# Fitting a minibinder to an IrrE-like domain

A methionine sits among the aromatic and aliphatic residues of a strand-rich surface, its flexible, greasy side chain within reach of both helices of a 66-residue minibinder. The surface belongs to our target, an IrrE N-terminal-like domain-containing protein from Eubacteriales. All structures and outcomes here come from computation, with no experimental measurement.

Target sequence (possibly one domain of the protein): MNYEDLLNEYTDEDLIIKEKPLQSSNGRIYNNRIAIRKDMPTVDKTCTLAEELGHYYTSSGDILDQENISNRKQEHRARMWAYSKLLPLQFFVLAFKHGCRSIHETAEFLEVSEEFLVDCINAYYSKYGPFLETNGYLFMFSETGLNISKKIV

Starting binder: MKTAEERKKEIMKALKSAAKKHGWYFTNGWLERQPYKDEKTANKAVKRFLKTAELVIKYLEKKAKR

Structure prediction before any mutation:
């Protein structure tokens, strides 16, 4: 999923997404308005937008508990949302089948920044443990990478 | 005394053998950040890889008893 896909899927009458010449941050959210820094590479815009959407969708669904959630927990929830949209586990399988063998090749293929990809792998290491078996695949996560094995028949 | 690379090679061999024994095709699709910043960082990454590989071997052996 790329920047245009995110814009097309999540722009509607209730959520306004615009590019702005931001100076102090790459993105901002205020109520139903998301601003993305205009002068960034497209992959950085993609990752930033997914994170702001994460804030929008993970905070608006539980507003009454917002005061009891630390800023650190909210940031984590927003990032996990963004990872689930841009880098679901099946996308790592697609990169593997394509022949990607490095973080650089994988980030290029999946149209995300290398920093976002590494942060995602680290988060999945924490979430799923050092390995996970699902849908006929065995994922080995590490702080610096990922290995995928396929079940035979 | 074994180098970090020699230890990685031994564990990879054991992992491939355990995977094959239990009906898994183990691939070499290792996605790593390269190059490492320094030797200390590289050694830590290898140590973490070895630990994870040992856990996977245990998992595959335990599952085979089912």
């Amino acid at each position: 999923m790329n920047y245009e896909d995110l814009l097309n899927e999540y722009t509607d009458e209730d959520l306004i997404i615009k590019e702005k010449p931001l100076q102090s941050s790459n993105g901002r959210i205020y109520n139903n308005r998301i601003a993305i820094r205009k002068d960034m590479p497209t992959v950085d815009k993609t990752c930033t937008l997914a994170e702001e959407l994460g804030h929008y969708y993970t905070s608006s669904g539980d507003i009454l508990d917002q005061e009891n959630i630390s800023n650190r927990k909210q940031e984590h929830r927003a990032r996990m949302w963004a990872y689930s949209k841009l880098l679901p586990l099946q996308f790592f399988v697609l990169a593997f089948k394509h022949g990607c063998r490095s973080i650089h090749e994988t980030a290029e293929f999946l149209e995300v920044s290398e920093e976002f990809l590494v942060d995602c792998i680290n988060a999945y290491y924490s979430k799923y443990g050092p390995f996970l078996e699902t849908n006929g695949y065995l994922f080995m996560f590490s702080e610096t990478g990922l290995n995928i094995s396929k079940k035979i028949v | 005394m074994k180098t970090a690379e020699e230890r990685k090679k031994e564990i990879m061999k054991a992992l491939k053998s355990a995977a094959k024994k239990h009906g898994w095709y183990f691939t070499n699709g290792w996605l790593e950040r390269q190059p490492y910043k320094d030797e200390k960082t590289a050694n830590k990454a290898v140590k973490r890889f070895l630990k994870t590989a040992e856990l996977v071997i245990k998992y595959l052996e335990k599952k085979a008893k089912r």

That methionine is target Met140. The binder approaches it with helix 1, a short strand, a loop and helix 2. Each step mutates the baseline, the best design so far. Residues numbered up to 66 below are the binder's, and those above 90 are the target's.

## Step 1. What do p.Arg48Gly and p.Leu55His do?

Prediction: The ranking is essentially unchanged, and the baseline stays. In helix 2, Arg48 forms a salt bridge with target Glu143 and Leu55 rests against Phe131. The variant gives up that charge and that hydrophobic side chain, but its pose is too uncertain to show what replaces them.

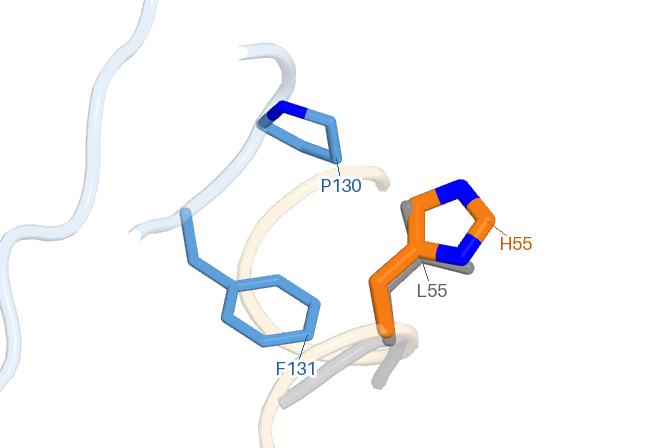
p.Leu55His near target Pro130 and Phe131, with the old side chain gray, the new one orange and target residues blue. Here and below, any dashes link polar atoms that lie close in one sampled model; the description keeps to bonds found in a majority of the models.

## Step 2. How does p.Ile11Ala fare?

Prediction: It outperforms the start in silico and becomes the baseline. Neither isoleucine nor alanine at this helix 1 position keeps steady contact with the target. Alanine suits helices, but the contacts do not explain the gain.

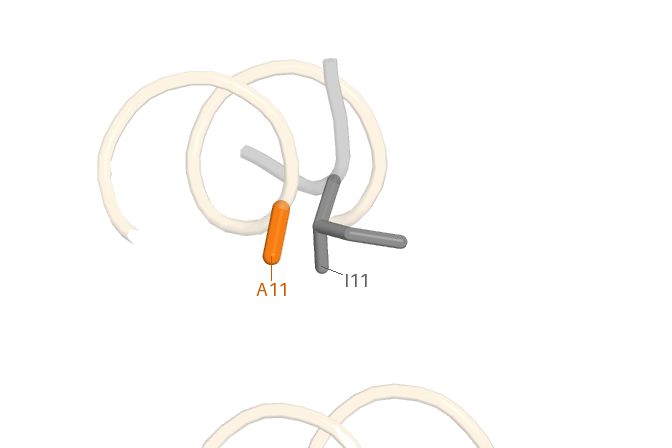
p.Ile11Ala, with no target residue close enough to draw.

## Step 3. What follows from p.Trp24Asn and p.Tyr59Asn?

Prediction: A much weaker binder is expected, so both are dropped. Trp24, on the strand, spreads across target Tyr137, Leu138, Lys150 and their neighbors. Tyr59, in helix 2, lies against Phe131 and hydrogen-bonds to Glu133. Small, polar asparagines probably cannot cover the same surface, and no reliable pose emerges.

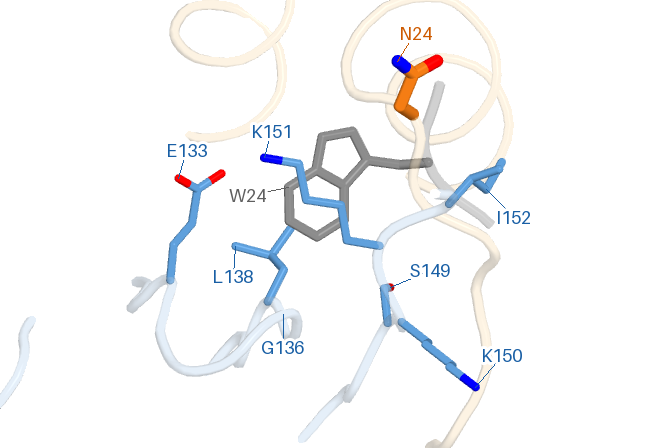
p.Trp24Asn among target residues including Glu133, Leu138, Lys150 and Lys151.

## Step 4. What about p.Phe49Ala with p.Tyr59His?

Prediction: The pair ranks far worse and is discarded. In helix 2, Phe49 touches target Met140, while Tyr59 engages Phe131 and Glu133. Alanine loses the ring and histidine has less reach than tyrosine. Either could be responsible, and the variant cannot be placed with confidence.

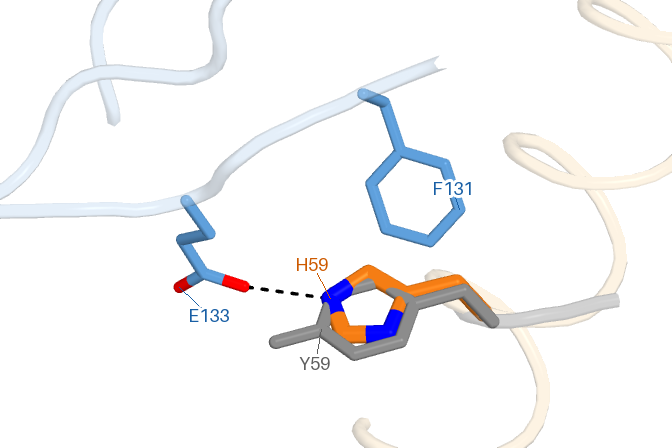
p.Tyr59His beside target Phe131 and Glu133.

## Step 5. Where do p.Arg33Leu and p.Arg48Ser lead?

Prediction: The modelled interface improves, and both enter the baseline. Loop residue Arg33 has no steady partner, whereas Leu33 nestles against target Val118 and Ile121 and makes a backbone hydrogen bond with Thr144. In helix 2, Ser48 trades the Glu143 salt bridge for hydrogen bonds to Tyr125 and the Glu143 backbone.

Elsewhere, Phe26 replaces Phe49 against Met140, and Trp30 leaves Arg101 and Thr106. Hydrophobic burial and short polar links may both help, but their shares cannot be separated.

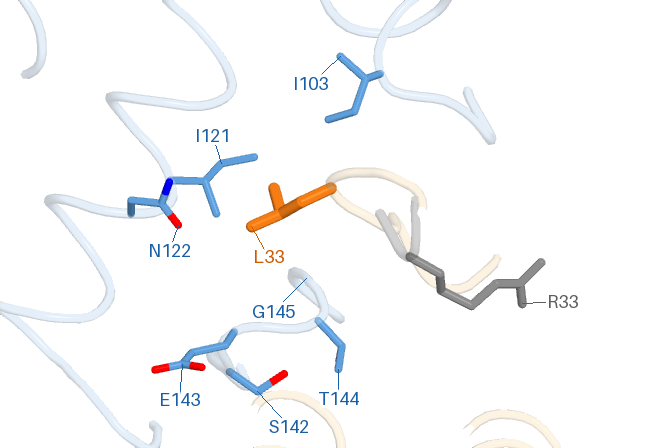
p.Arg33Leu near target Ile121, Thr144 and Gly145, with the old binder laid onto the new pose.

## Step 6. What comes of p.Leu31Tyr and p.Lys63Gln?

Prediction: Together they are predicted to diminish binding and are not kept. Loop residue Leu31 touches target Ser102, Ile103, Thr106 and Leu146. Tyrosine keeps the backbone bond to Leu146 but shifts from Ile103 toward Phe96 and Arg101. In helix 2, neutral Gln63 only grazes Glu133. Losing Lys63's salt bridge there may cost more than is gained by removing its charge from near Lys151.

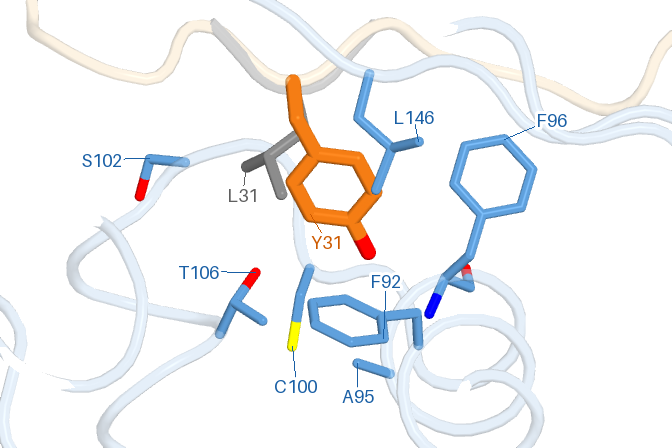
p.Leu31Tyr near target Phe96, Thr106 and Leu146.

## Step 7. What is the effect of p.Thr27Met?

Prediction: This mutation is predicted to boost binding and joins the baseline. Thr27, at the start of the loop, offers a backbone hydrogen bond to target Ile148. Methionine retains it and reaches Val93, Phe96, Lys97 and Tyr137. A long, flexible side chain seems well suited to this largely nonpolar patch between target helix and strands.

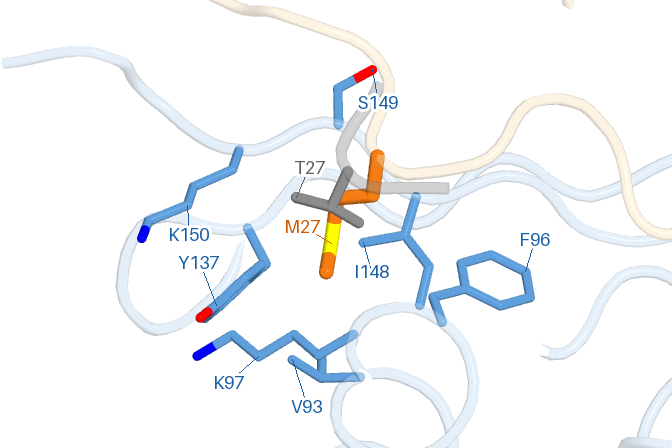
p.Thr27Met with target Val93, Phe96, Lys97, Tyr137 and Ile148.

## Step 8. How do p.Leu15Phe and p.Lys63Glu compare?

Prediction: They underperform in silico, leaving the baseline in place. In helix 1, Phe15 touches target Met140 as leucine does, but Phe26 and Trp30 lose that contact. In helix 2, Glu63 forfeits the salt bridge to Glu133, which it would tend to repel. Crowding and charge reversal are both plausible causes.

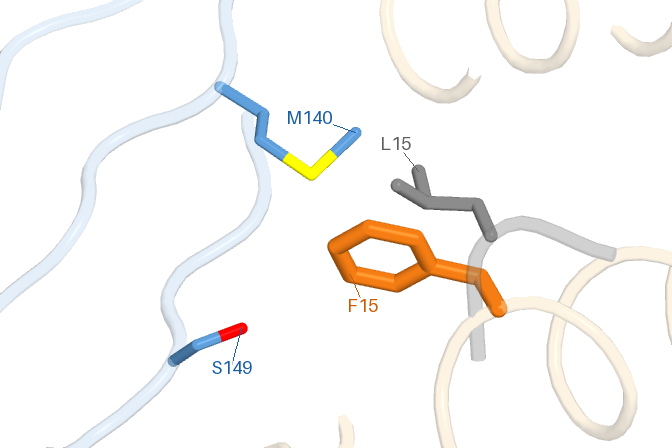
p.Leu15Phe beside target Met140 and Ser149.

## Step 9. What happens with p.Glu32Pro?

Prediction: The modelled interface deteriorates sharply, so Glu32 stays. Both residues merely brush the target around Ile103 and Thr144. Farther off, Ser48 loses its hydrogen bond to Tyr125 and Ala45 slides from Glu143 to Thr144. Proline's rigidity may strain this particular loop, though its own contacts explain little.

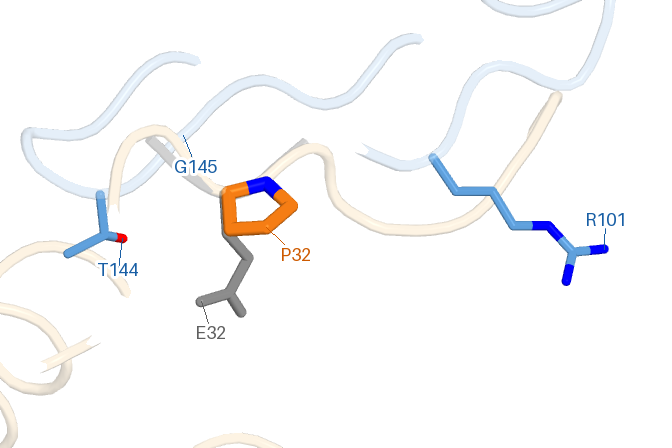
p.Glu32Pro near target Arg101, Thr144 and Gly145.

## Step 10. What do p.Leu31Lys and p.Lys63Leu bring?

Prediction: The variant ranks far worse and is set aside. Lys31 abandons leucine's contacts with target Phe96, Ile103 and Thr106, and the backbone bond to Leu146, settling by Arg101 instead. A charged side chain is probably a poor fit for that hydrophobic spot. Leu63 also loses the Glu133 salt bridge, so the blame may be shared.

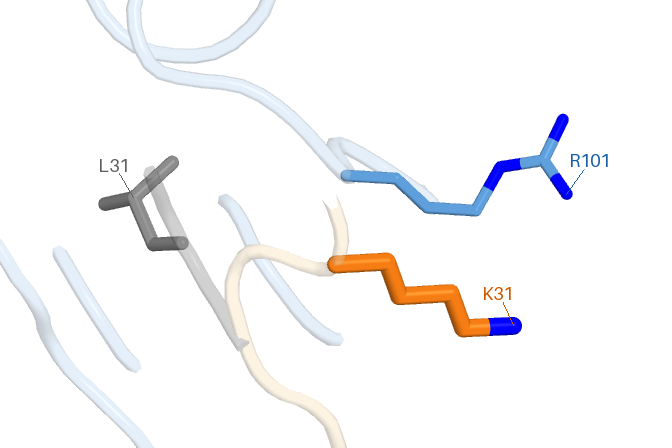
p.Leu31Lys by target Arg101, with the old binder laid onto the new pose.

## Step 11. How does p.Glu32Leu perform?

Prediction: A weaker binder is expected, and the baseline holds. Leucine makes firmer contact with target Thr144 than glutamate does, while Ala45 loses Glu143. This loop position may offer too little burial to reward a hydrophobic side chain.

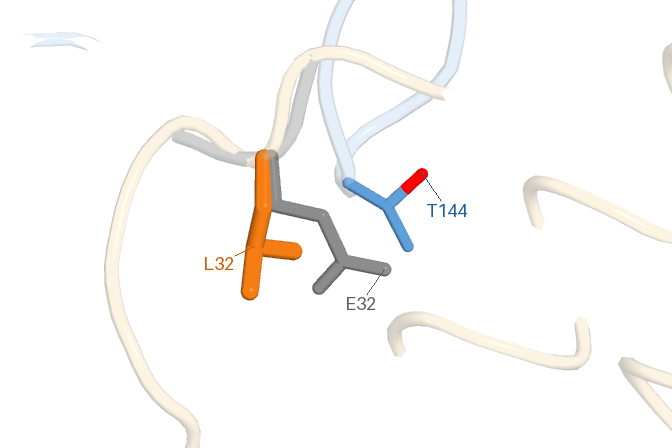
p.Glu32Leu next to target Thr144.

## Step 12. What results from p.Tyr25Thr and p.Trp30Thr?

Prediction: The pair ranks better and is carried forward. On the strand, Thr25 preserves the backbone pairing with target Lys150 and adds a backbone hydrogen bond to Ser149. In the loop, Thr30 gives up tryptophan's contacts with Met140, Thr144 and Leu146 but hydrogen-bonds to Asn147.

Meanwhile, Phe26 gains Ile148 and Leu31 gains Phe92. Compact threonines, which favor extended backbones, may let this stretch fit more snugly, though neither is tested alone.

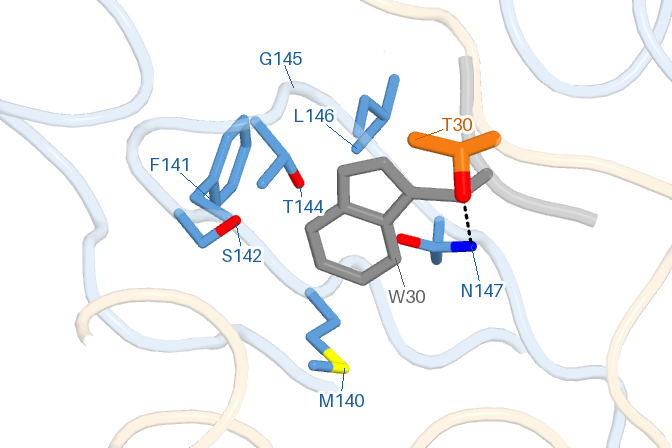
p.Trp30Thr near target Met140, Gly145 and Asn147.

## Step 13. What does p.Asn28Ile change?

Prediction: It underperforms in silico and is dropped. Loop residue Asn28 only skims target Phe96. Isoleucine reaches Val93 and Tyr137 and bonds to the Ile148 backbone, but Phe26 loses Met140, Asn147 and Ile148. The new side chain appears to compete for Met27's patch, pulling the segment out of register.

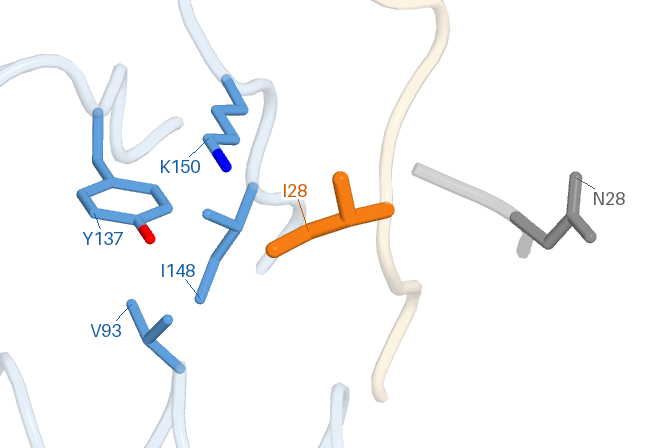
p.Asn28Ile near target Val93, Tyr137 and Ile148, with the old binder laid onto the new pose.

## Step 14. What is the outcome of p.Met27Ser?

Prediction: Binding is predicted to diminish greatly, so Met27 remains. The variant has no dependable pose. Serine is presumably too short and polar to span target Val93, Phe96 and Lys97, consistent with methionine's earlier advantage over threonine.

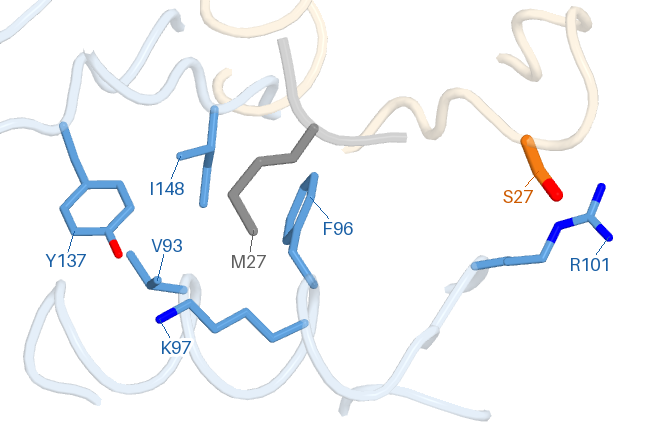
p.Met27Ser near target Val93, Phe96 and Lys97, with the variant laid onto the earlier design's pose.

## Step 15. How do p.Phe49Gln and p.Val56Leu fare?

Prediction: The modelled interface deteriorates markedly, and neither is retained. In this baseline, both helix 2 residues touch target Met140. Gln49 finds no steady partner, and Leu56 keeps Phe131 but loses Leu138 and Met140. Leu15 also leaves Met140, suggesting that the hydrophobic cluster around it loosens.

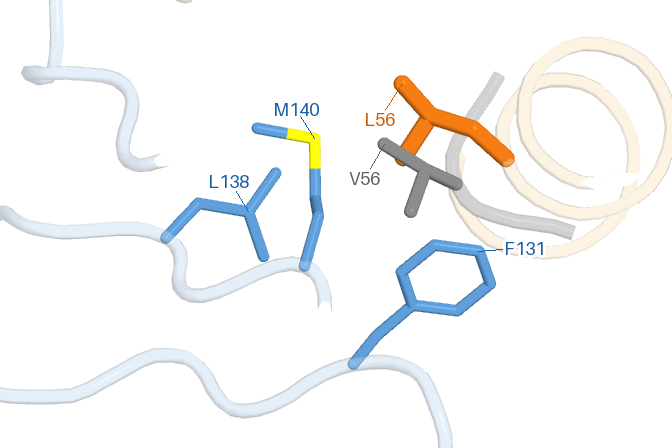
p.Val56Leu with target Phe131, Leu138 and Met140.

## Step 16. What follows from p.Phe26Ala?

Prediction: It ranks worse, and Phe26 is kept. This strand residue's ring lies across target Met140, Asn147, Ile148 and Ser149, where alanine holds no steady contact. Met27 also loses Phe96, Lys97 and its backbone bond to Ile148, so the ring probably helps position its neighbor.

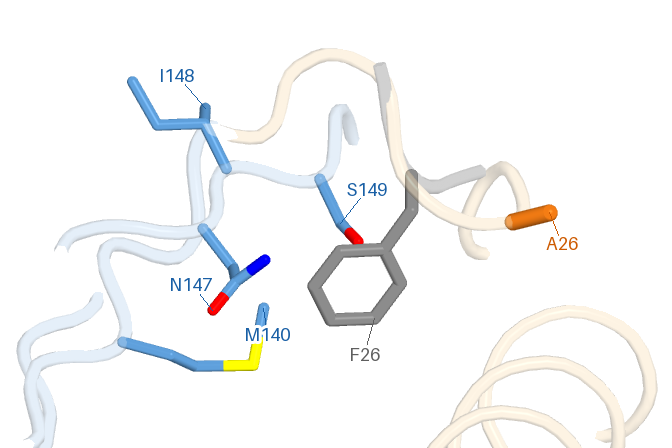
p.Phe26Ala facing target Met140, Asn147, Ile148 and Ser149.

## Step 17. What does p.Glu32Pro do on the current baseline?

Prediction: It ranks about level and is not adopted. Proline again only brushes the target, and Leu33 loses its backbone bond to Thr144. Since step 9 the baseline has acquired Thr25 and Thr30, which may make the loop more tolerant of proline.

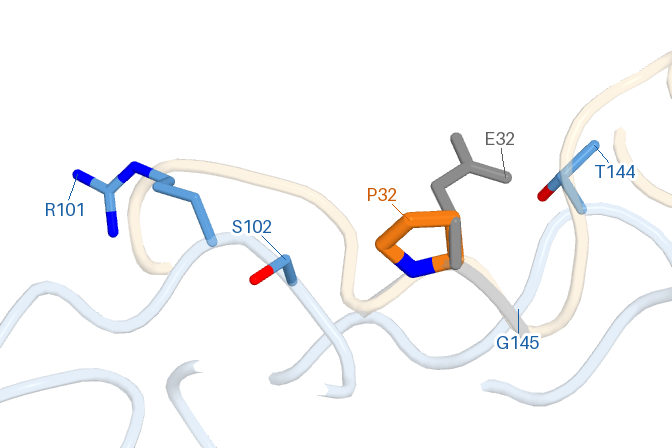
p.Glu32Pro near target Arg101, Ser102, Thr144 and Gly145.

## Step 18. What comes of p.Ala19Leu?

Prediction: Expected binding is about the same, and the baseline stands. From helix 1, leucine reaches target Ser149, which alanine does not. However, Thr25 and Phe26 both lose their hold on Ser149, so the gains and losses may cancel.

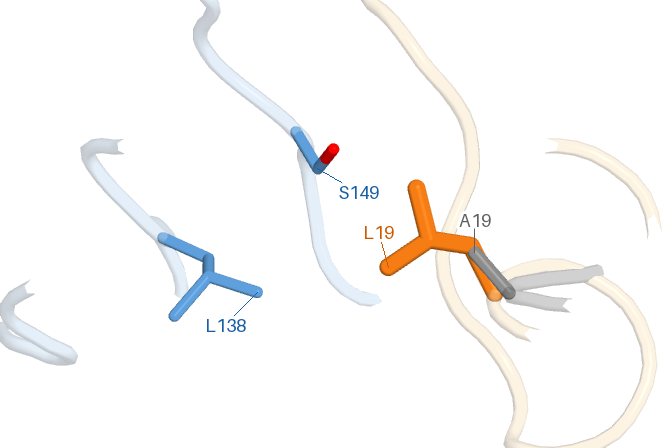
p.Ala19Leu near target Leu138 and Ser149.

## The resulting design

The best design is the one from step 12, carrying p.Ile11Ala, p.Tyr25Thr, p.Thr27Met, p.Trp30Thr, p.Arg33Leu and p.Arg48Ser. It ranks far better than the start, and its interface is modelled with confidence.

Final binder: MKTAEERKKEAMKALKSAAKKHGWTFMNGTLELQPYKDEKTANKAVKSFLKTAELVIKYLEKKAKR

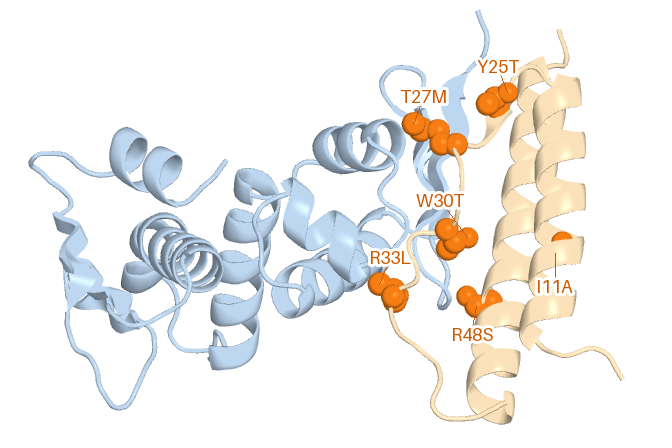
The final complex, with the target pale blue, the binder pale orange and side chains that differ from the start as orange spheres.

## What this target wants

The predictions favor a binder whose backbone follows the target's strand from Leu146 to Ile152, with hydrophobic side chains anchoring it. The clearest evidence, from single mutations, supports a long nonpolar residue at binder position 27, against target Val93 and Phe96, and an aromatic at 26, against Met140.

Paired mutations give more tentative support to Trp24 across the target's strands, leucines at 31 and 33 against its helices, and Phe49 and Val56 around Met140. Near target Phe131 and Glu133, the models favor Tyr59 and a positive charge at 63. Small hydroxyl-bearing residues suit positions 25, 30 and 48, and alanine is preferred to isoleucine at 11.

The predictions argue against shrinking the hydrophobic anchors or making them polar, and against adding greasy side chains at 28 or 32. Proline at 32 is neutral at best. A new contact appears to be worth little if it displaces the neighbors already holding the interface together.